# Mutating a nanobody against a Rhizobium RelE/ParE toxin

The site on this target, a type II toxin-antitoxin RelE/ParE family toxin from Rhizobium, sets acidic side chains among aromatic and aliphatic ones on a largely helical surface. A binder must cover the nonpolar patches without leaving neighbouring carboxylates buried and unpaired. Every statement about binding here derives from a computed assessment of a modelled interface, and neither structures nor outcomes are measured.

Target sequence: MVAYRFYARADEAQDKIWSDTVEASGEKPADACILGLHAYLQRLCRDRLIWRRLPQRLAVQRSAYIGRYEHHYVFLREFDSGDLGVMSVLQNV

Starting nanobody (VHH): QVQLVESGGGLVQAEGSLRLSCLVSGDTPSDYFLGWYRQAPGKQREFVARINVTGITHYADSVRGRFTISKDNSKKTLYLQMGSLQPEDTAVYYCRLLHGRIYWGQGTQVTVSS

Folding the sequences together gives this model.
Amino acid sequence: MVAYRFYARADEAQDKIWSDTVEASGEKPADACILGLHAYLQRLCRDRLIWRRLPQRLAVQRSAYIGRYEHHYVFLREFDSGDLGVMSVLQNV
Amino acid sequence: QVQLVESGGGLVQAEGSLRLSCLVSGDTPSDYFLGWYRQAPGKQREFVARINVTGITHYADSVRGRFTISKDNSKKTLYLQMGSLQPEDTAVYYCRLLHGRIYWGQGTQVTVSS
Repeated sequence: MVAYRFYARADEAQDKIWSDTVEASGEKPADACILGLHAYLQRLCRDRLIWRRLPQRLAVQRSAYIGRYEHHYVFLREFDSGDLGVMSVLQNV
Repeated sequence: QVQLVESGGGLVQAEGSLRLSCLVSGDTPSDYFLGWYRQAPGKQREFVARINVTGITHYADSVRGRFTISKDNSKKTLYLQMGSLQPEDTAVYYCRLLHGRIYWGQGTQVTVSS
């Protein structure tokens, strides 16, 4: 089974997303956002066919991919093991 | 399956200190948010402190500077060191794990007398 792992920068982004959402909308929407992000990542781990390559001009690595969950872009890589690496999460606004 | 068991609650005088522990057992995921929440009588459960898998912490404003969250991965234990306790810190304290779903512990009572 393909697994996913967070880089430190992506973990920090999750913290910021959670904290910002709590301040804007409260704890329940913040939790729902993070749970949804992880459900999306689990779906990616189960179905490699939905992975989207990062446009070449933006790719730092040849195994770079981009995903979208709600108002966020998720920047991904594939490890040699086949596991999914979550490199960063950026707000899409 | 993940199970969370809190301990270390009790009665303490104002300005006192207390250390809570949360034992995490079962199939622990590698990417999770682990934290403390509390619920005072008649109030909604509120966030206290959180630590991520890489050790980054976040605190509610009401406890920043007084409480310290930490973890010991070898013992699979989350800690909350509470200092400068005040009567308004009186609550049931809950350990929570967020990954894929939310897991709660049973809670441990903390009572701060004046």

Numbering is sequential along each chain and follows no antibody scheme. All mutations are in the binder, and each step is compared with the baseline, the best design up to that point.

## 1. F33H/N52K/R96K

With F33H/N52K/R96K, predicted binding deteriorates versus the baseline. In the starting design, Phe33 of CDR1 rests against target Gln14, Asn52 of CDR2 grazes target Asp11 and Asp15, and Arg96 of CDR3 forms a salt bridge with target Asp31. The variant has no reliable pose. Lysine keeps the charge at 96 but lacks arginine's reach and broad hydrogen-bonding group, one possible cause among several.

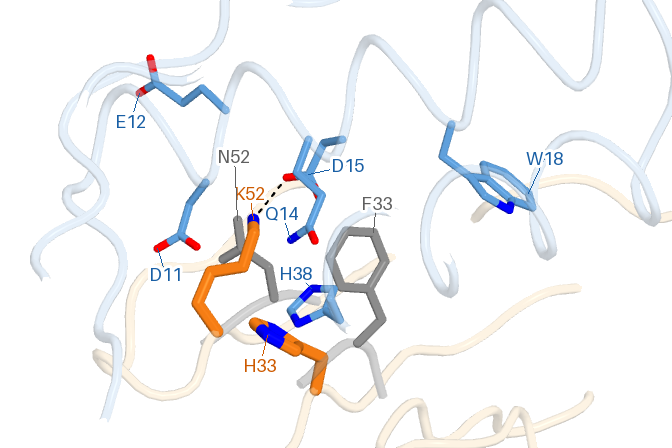
F33H and N52K near target Gln14, Asp15 and Trp18, with old side chains gray, new ones orange and target residues blue. Here and below, any dashes link polar atoms that lie close in one sampled model; the text follows the consensus of the predictions, so the two can differ.

## 2. F33L/L98F

The F33L/L98F variant is predicted to engage the target less strongly than the baseline does. Binder Leu98, in CDR3, normally lies against target Asp31, Ile34 and Leu35. The variant cannot be placed with confidence. A phenyl ring may be too bulky for that helical face, although the smaller side chain at 33 could also contribute.

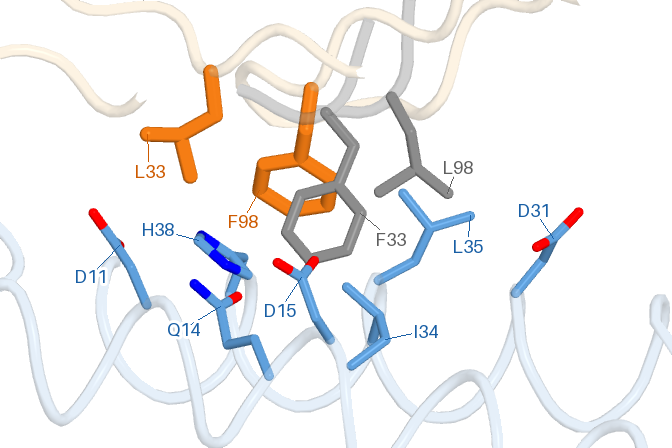
L98F and F33L with target Gln14, Asp31, Ile34 and Leu35.

## 3. D31Y/R50K

When D31Y/R50K is introduced, predicted affinity holds about level. Binder Asp31 contacts target Phe6, whereas its tyrosine replacement meets Asp11 and Gln14 and hydrogen-bonds to Asp15. In CDR2, Lys50 keeps the contact with target Trp18 but loses the arginine's salt bridge to Asp15. Binder Asn52 moves against Asp15, while Thr54, Ile56 and His99 each give up an interaction. Gains and losses appear to cancel, and the baseline stays.

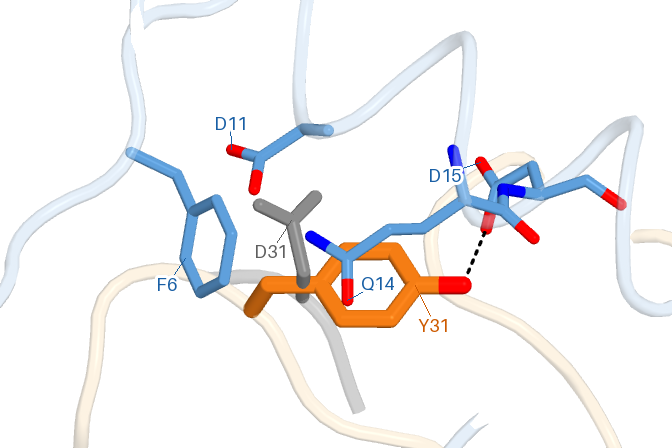
D31Y with target Phe6, Asp11, Gln14 and Asp15, the old binder superposed on the new pose.

## 4. F33Q/R96E

The predicted effect of F33Q/R96E is to reduce binding, and no dependable pose emerges. Glutamate at 96 puts a negative charge where arginine pairs with target Asp31, so repulsion is plausible. Glutamine also removes the ring that sits beside target Gln14.

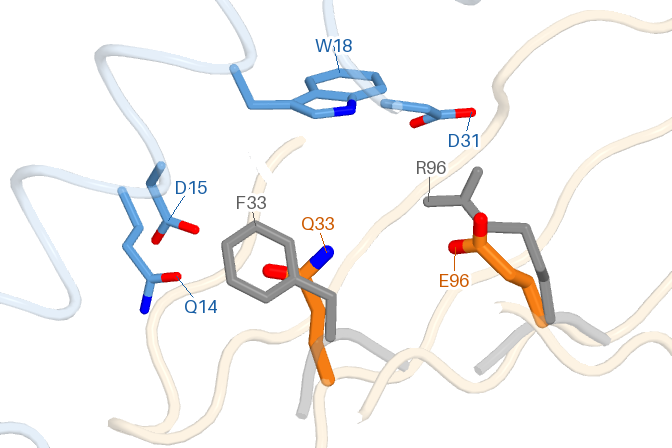
F33Q and R96E with target Gln14, Trp18 and Asp31, the variant superposed on the earlier pose.

## 5. D31H/N52R

D31H/N52R likely gives a better binder than the baseline, by prediction. Binder His31 contacts target Asp11 instead of Phe6. Arg52, replacing a marginal asparagine, forms a salt bridge with target Asp15 and a hydrogen bond with Ser19. Removing an acid and adding a base plausibly suits this acidic helix.

The pose also shifts. Binder Arg96 gains a salt bridge to target Glu27 and His99 meets His38, while Arg50 loses its bridge to Asp15 and Phe47 and Thr54 lose contacts. Both mutations enter the baseline.

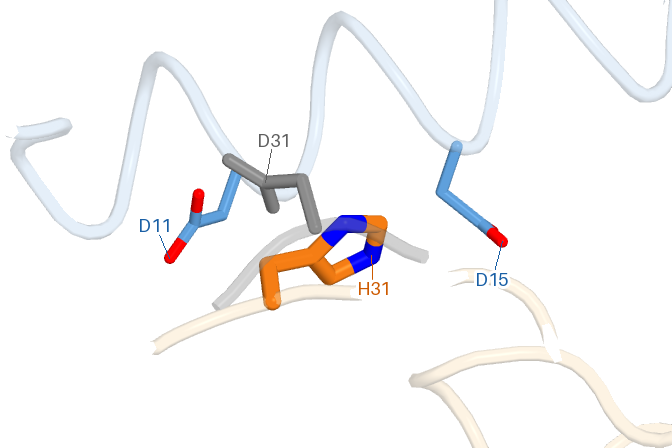
D31H with target Asp11 and Asp15, the old binder superposed on the new pose.

## 6. F33Y/R96Y

Relative to the baseline, F33Y/R96Y makes a far poorer predicted binder, with no trustworthy pose. Binder Phe33 now lies among target Gln14, Asp15, Trp18 and Ile34, where an added hydroxyl may not fit. Neutral tyrosine at 96 cannot replace the salt bridges to target Glu27 and Asp31.

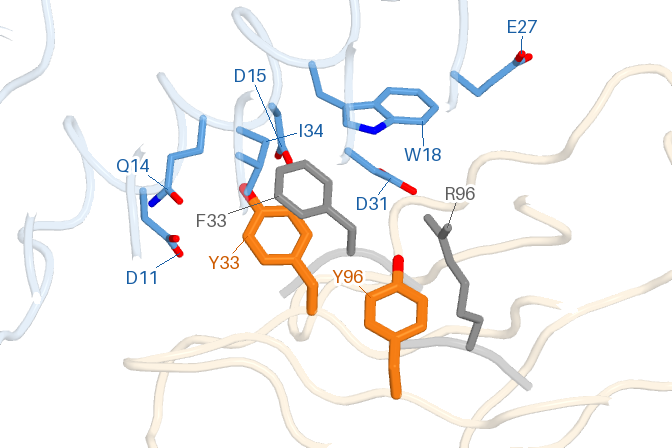
F33Y and R96Y with target Asp15, Trp18, Glu27, Asp31 and Ile34.

## 7. R52I/L98Y/R101F

With R52I/L98Y/R101F, predicted binding deteriorates sharply, and the model settles on no firm pose. Isoleucine cannot make the polar bonds of binder Arg52 to target Asp15 and Ser19. Tyrosine again puts a ring at 98, facing target Ile34 and Leu35. Binder Arg101, in CDR3, only brushes Leu35, so its contacts offer little explanation.

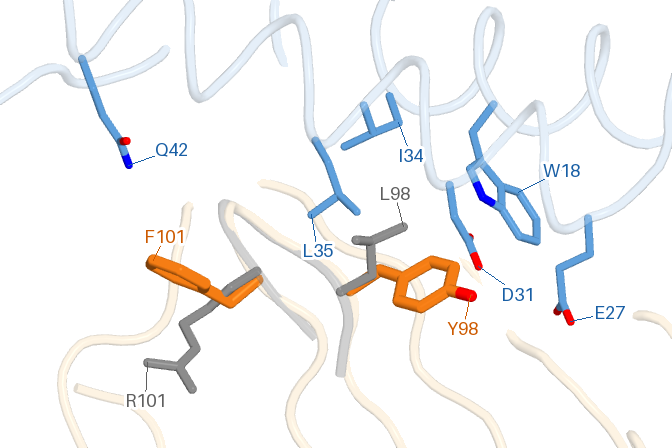
L98Y and R101F with target Asp31, Ile34, Leu35 and Gln42, the variant superposed on the earlier pose.

## 8. R52K/L98V

The R52K/L98V variant is expected to engage the target less strongly than the baseline. Binder Lys52 still touches target Asp15, but without the salt bridge or the hydrogen bond to Ser19. Val98 leaves target Asp31 and only skims Ile34 and Leu35. Both replacements are shorter, and either loss of reach could explain the decline.

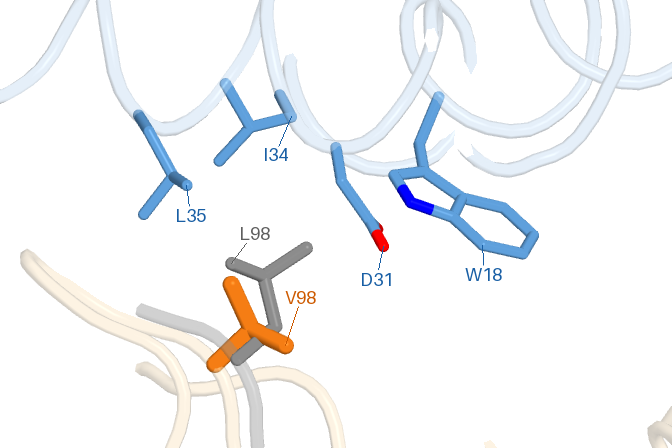
L98V with target Trp18, Asp31, Ile34 and Leu35.

## 9. S30F/L98F

When S30F/L98F is introduced, predicted affinity falls steeply and the pose becomes uncertain. Binder Ser30, in CDR1, makes only glancing contact with target Asp11, whereas Leu98 is well seated on Ile34 and Leu35. Every variant with a ring at 98 lacks a reliable pose, which suggests crowding, although each carries other mutations.

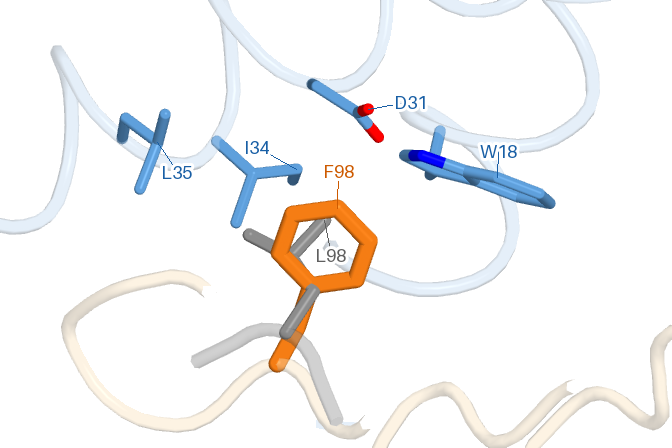
L98F with target Trp18, Asp31, Ile34 and Leu35, the variant superposed on the earlier pose.

## 10. H31V/H99S

In the prediction, H31V/H99S reduces binding. Binder residue 31 leaves target Asp11 and, as valine, lies against Arg5, Phe6 and His38. In CDR3, Ser99 hydrogen-bonds to target His38, which the histidine simply rests against. Binder Arg52 gains a salt bridge to Asp11, and Thr54 also reaches that residue. These contacts do not readily explain the decline.

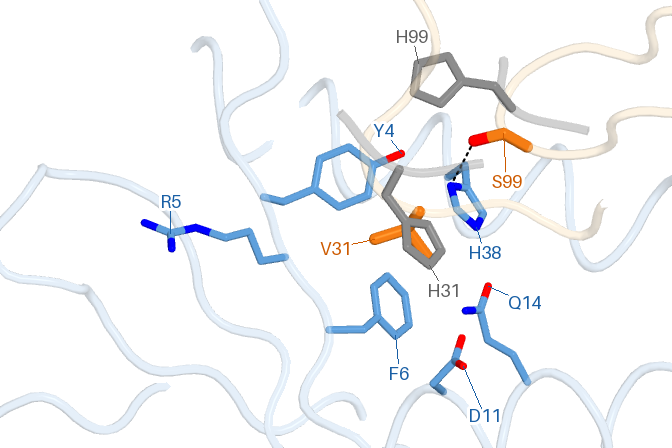
H31V and H99S with target Arg5, Phe6, Asp11 and His38, the old binder superposed on the new pose.

## 11. S30I/V53Y/H99F

S30I/V53Y/H99F likely gives a poorer binder, according to the model. Binder Ile30 stays as peripheral as the serine, and Phe99 retains the contact with target His38. In CDR2, residue 53 moves from target Asp15 to Asp11. Bulk is added with no new polar bond, but the cause is unclear.

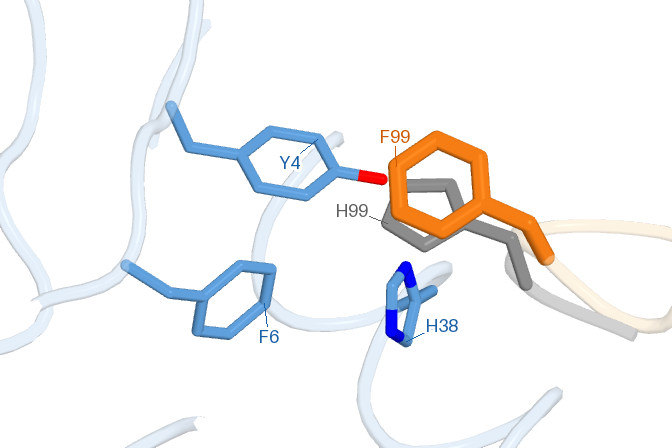
H99F with target Tyr4, Phe6 and His38.

## 12. F33S/I102T

Relative to the baseline, F33S/I102T makes a much poorer predicted binder that cannot be docked reliably. Serine is too small to fill the space binder Phe33 occupies by target Trp18 and Ile34. Threonine adds a hydroxyl where Ile102, in CDR3, meets target Leu35. Both plausibly strip away hydrophobic packing.

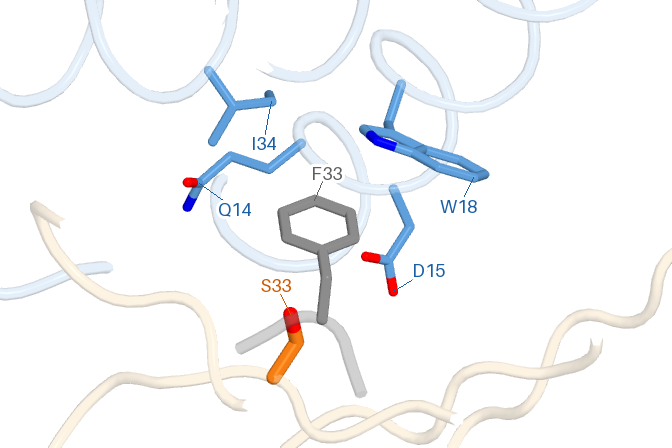
F33S with target Gln14, Asp15, Trp18 and Ile34.

## 13. S30R/F33L/G100D

With S30R/F33L/G100D, predicted binding improves over the baseline. Binder Arg30 reaches the target's strand and hydrogen-bonds to the Phe6 backbone. Leu33 keeps target Asp15 and Trp18 but releases Gln14 and Ile34, and binder Leu98 now reaches Trp18 too. In CDR3, Asp100 settles against target His38, which glycine only grazes.

The gain cannot be assigned to one mutation, but leucine is evidently tolerated at 33, which points toward L98F as the problem in step 2. All three are carried forward.

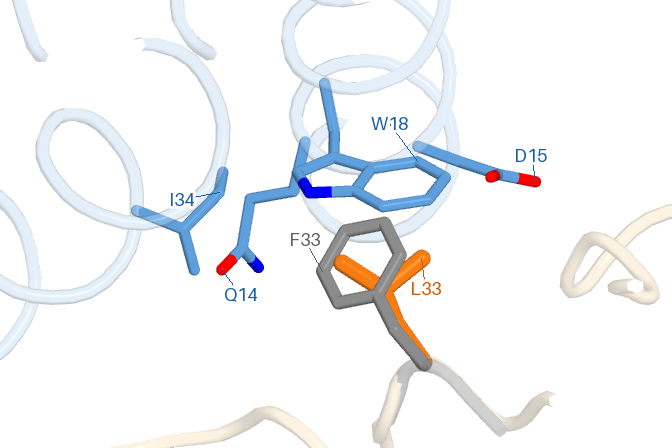
F33L with target Gln14, Asp15, Trp18 and Ile34.

## 14. R52L/H99S

The R52L/H99S variant is predicted to engage the target more strongly than the baseline. Binder Leu52 gives up the salt bridge to target Asp15 and the contact with Ser19, lying instead along Glu12 and Asp15, presumably against their nonpolar carbons. Ser99 again hydrogen-bonds to target His38.

The pose shifts, bringing binder His31 against target Arg5 and Phe6 with a hydrogen bond to the Phe6 backbone. Binder Val53 leaves Asp15, and Leu98 leaves Trp18. A charge at 52 thus seems dispensable, and the contrast with step 10 suggests that the effect of H99S depends on its companions. Both mutations join the baseline.

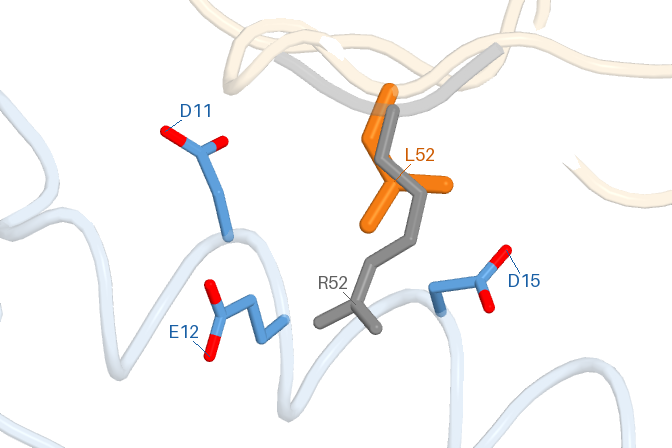
R52L with target Asp11, Glu12 and Asp15, the old binder superposed on the new pose.

## 15. R30K/L33F

When R30K/L33F is introduced, predicted affinity falls. Binder Arg30 now lies against target Arg5 despite their like charges, and lysine keeps the unfavourable proximity without the packing. Phe33 regains target Gln14 and Ile34, but binder His31 loses Arg5, Leu52 trades Glu12 for Trp18, and Arg50 switches its salt bridge from Asp15 to Glu27. Broader contact at 33 may come at its neighbours' expense.

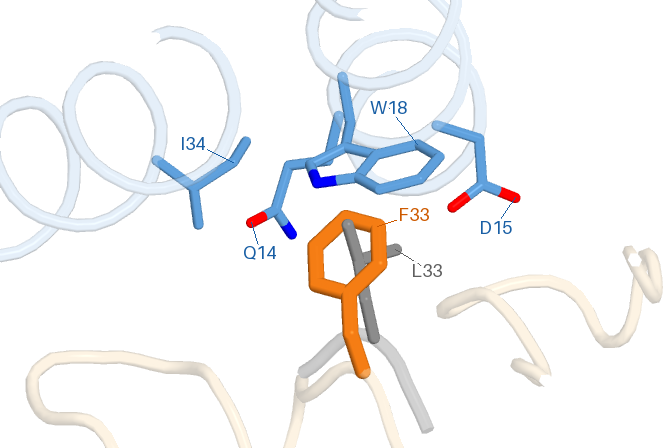
L33F with target Gln14, Asp15, Trp18 and Ile34.

## 16. L52P/R101K

The computed effect of L52P/R101K is to reduce binding. Binder Pro52 keeps target Asp15 but loses Glu12, while residue 101 stays marginal beside Leu35. Binder His31, Thr54 and Ile56 lose contacts with target Asp11, Ala8 and Glu12, respectively. Proline's constrained backbone may reshape CDR2, loosening its hold on this helix.

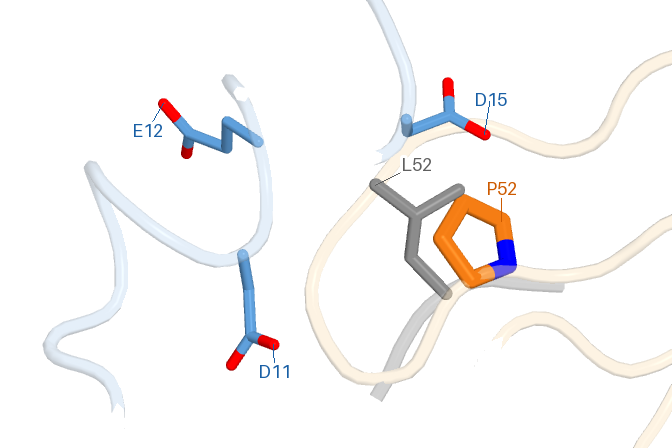
L52P with target Asp11, Glu12 and Asp15.

## 17. Y32D/R50Y/V53F

Y32D/R50Y/V53F is modelled as a likely poorer binder. In CDR1, residue 32 loses its faint contact with target Gln14. Tyr50 stays on target Trp18 but exchanges the Asp15 salt bridge for a hydrogen bond to Glu27. Phe53 spreads across target Asp11, Gln14, Asp15 and Ile34, with a backbone hydrogen bond to Asp15. However, binder His31 loses Arg5 and its bond to Phe6, and Leu33 loses Asp15. The added CDR2 contacts apparently do not repay these losses and the more negative charge.

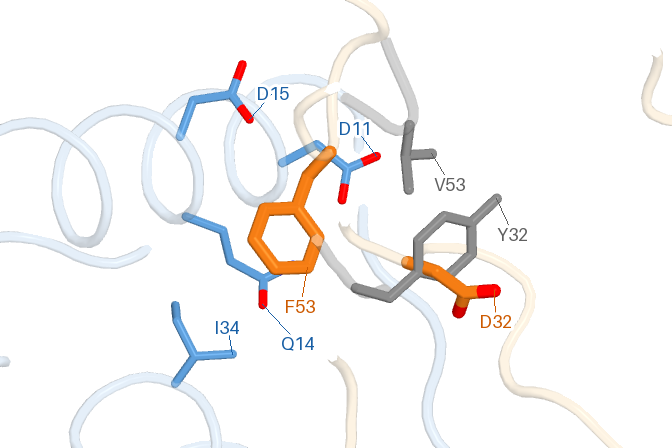
V53F and Y32D with target Asp11, Gln14, Asp15 and Ile34, the old binder superposed on the new pose.

## 18. L52I/S99G

Relative to the baseline, L52I/S99G makes a far poorer predicted binder. Binder Ile52 touches target Glu12 and Asp15 just as leucine does. Gly99 loses the hydrogen bond to target His38, and neighbouring Asp100 loses its own to Gln42. The visible damage lies in CDR3, which glycine may make too flexible, though a cost from isoleucine's branching is not excluded.

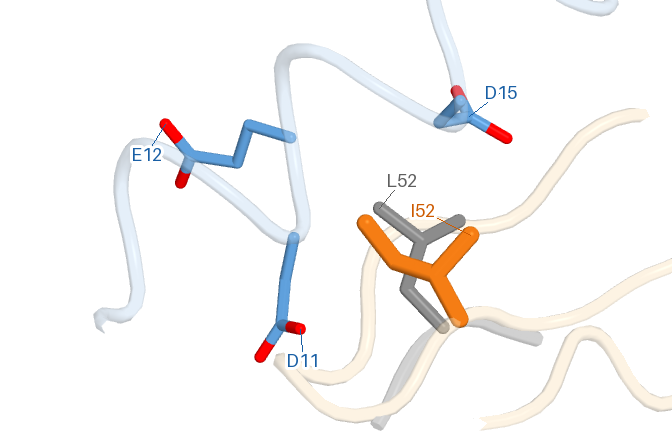
L52I with target Asp11, Glu12 and Asp15.

## The resulting design

The best design is that of step 14, carrying S30R/D31H/F33L/N52L/H99S/G100D. It is predicted to bind far better than the start, with a confidently modelled interface.

Final sequence: QVQLVESGGGLVQAEGSLRLSCLVSGDTPRHYLLGWYRQAPGKQREFVARILVTGITHYADSVRGRFTISKDNSKKTLYLQMGSLQPEDTAVYYCRLLSDRIYWGQGTQVTVSS

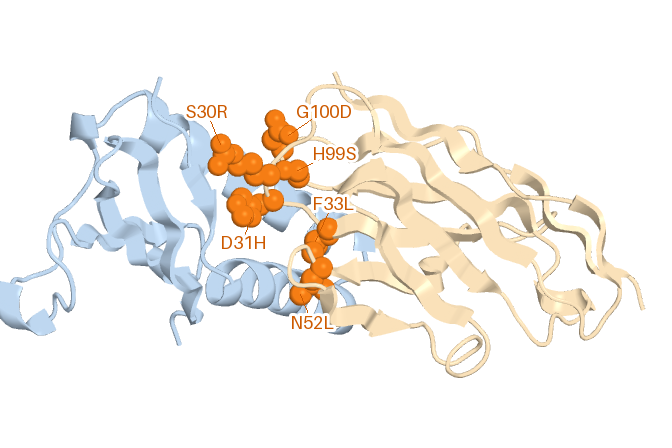
The whole final complex, with the target pale blue, the binder pale orange and side chains that differ from the start as orange spheres.

## What the target asks of a binder

No mutation is tested alone, so preferences at single positions are inferences. The predictions favor polar partners for the target's acids: binder Arg96 for Asp31, Arg50 and His58 for Asp15, and framework Tyr37 for Glu27. Between these, they favor medium-sized aliphatic side chains, with binder Leu33 on target Trp18, Leu52 along Glu12 and Asp15, Leu98 on Ile34 and Leu35, and Ile102 on Leu35.

At the edges, they favor hydrogen bonding. Binder His31 links the target's Phe6 backbone and Asp11, with Arg30 alongside against Arg5, while Ser99 and Asp100 engage target His38 and Gln42.

They disfavor variants that replace Arg96, put a ring or the shorter valine at 98, make 33 or 102 polar, or place proline at 52 or glycine at 99. Large aromatics at 53 also accompany weaker predicted binding, even where they add contacts.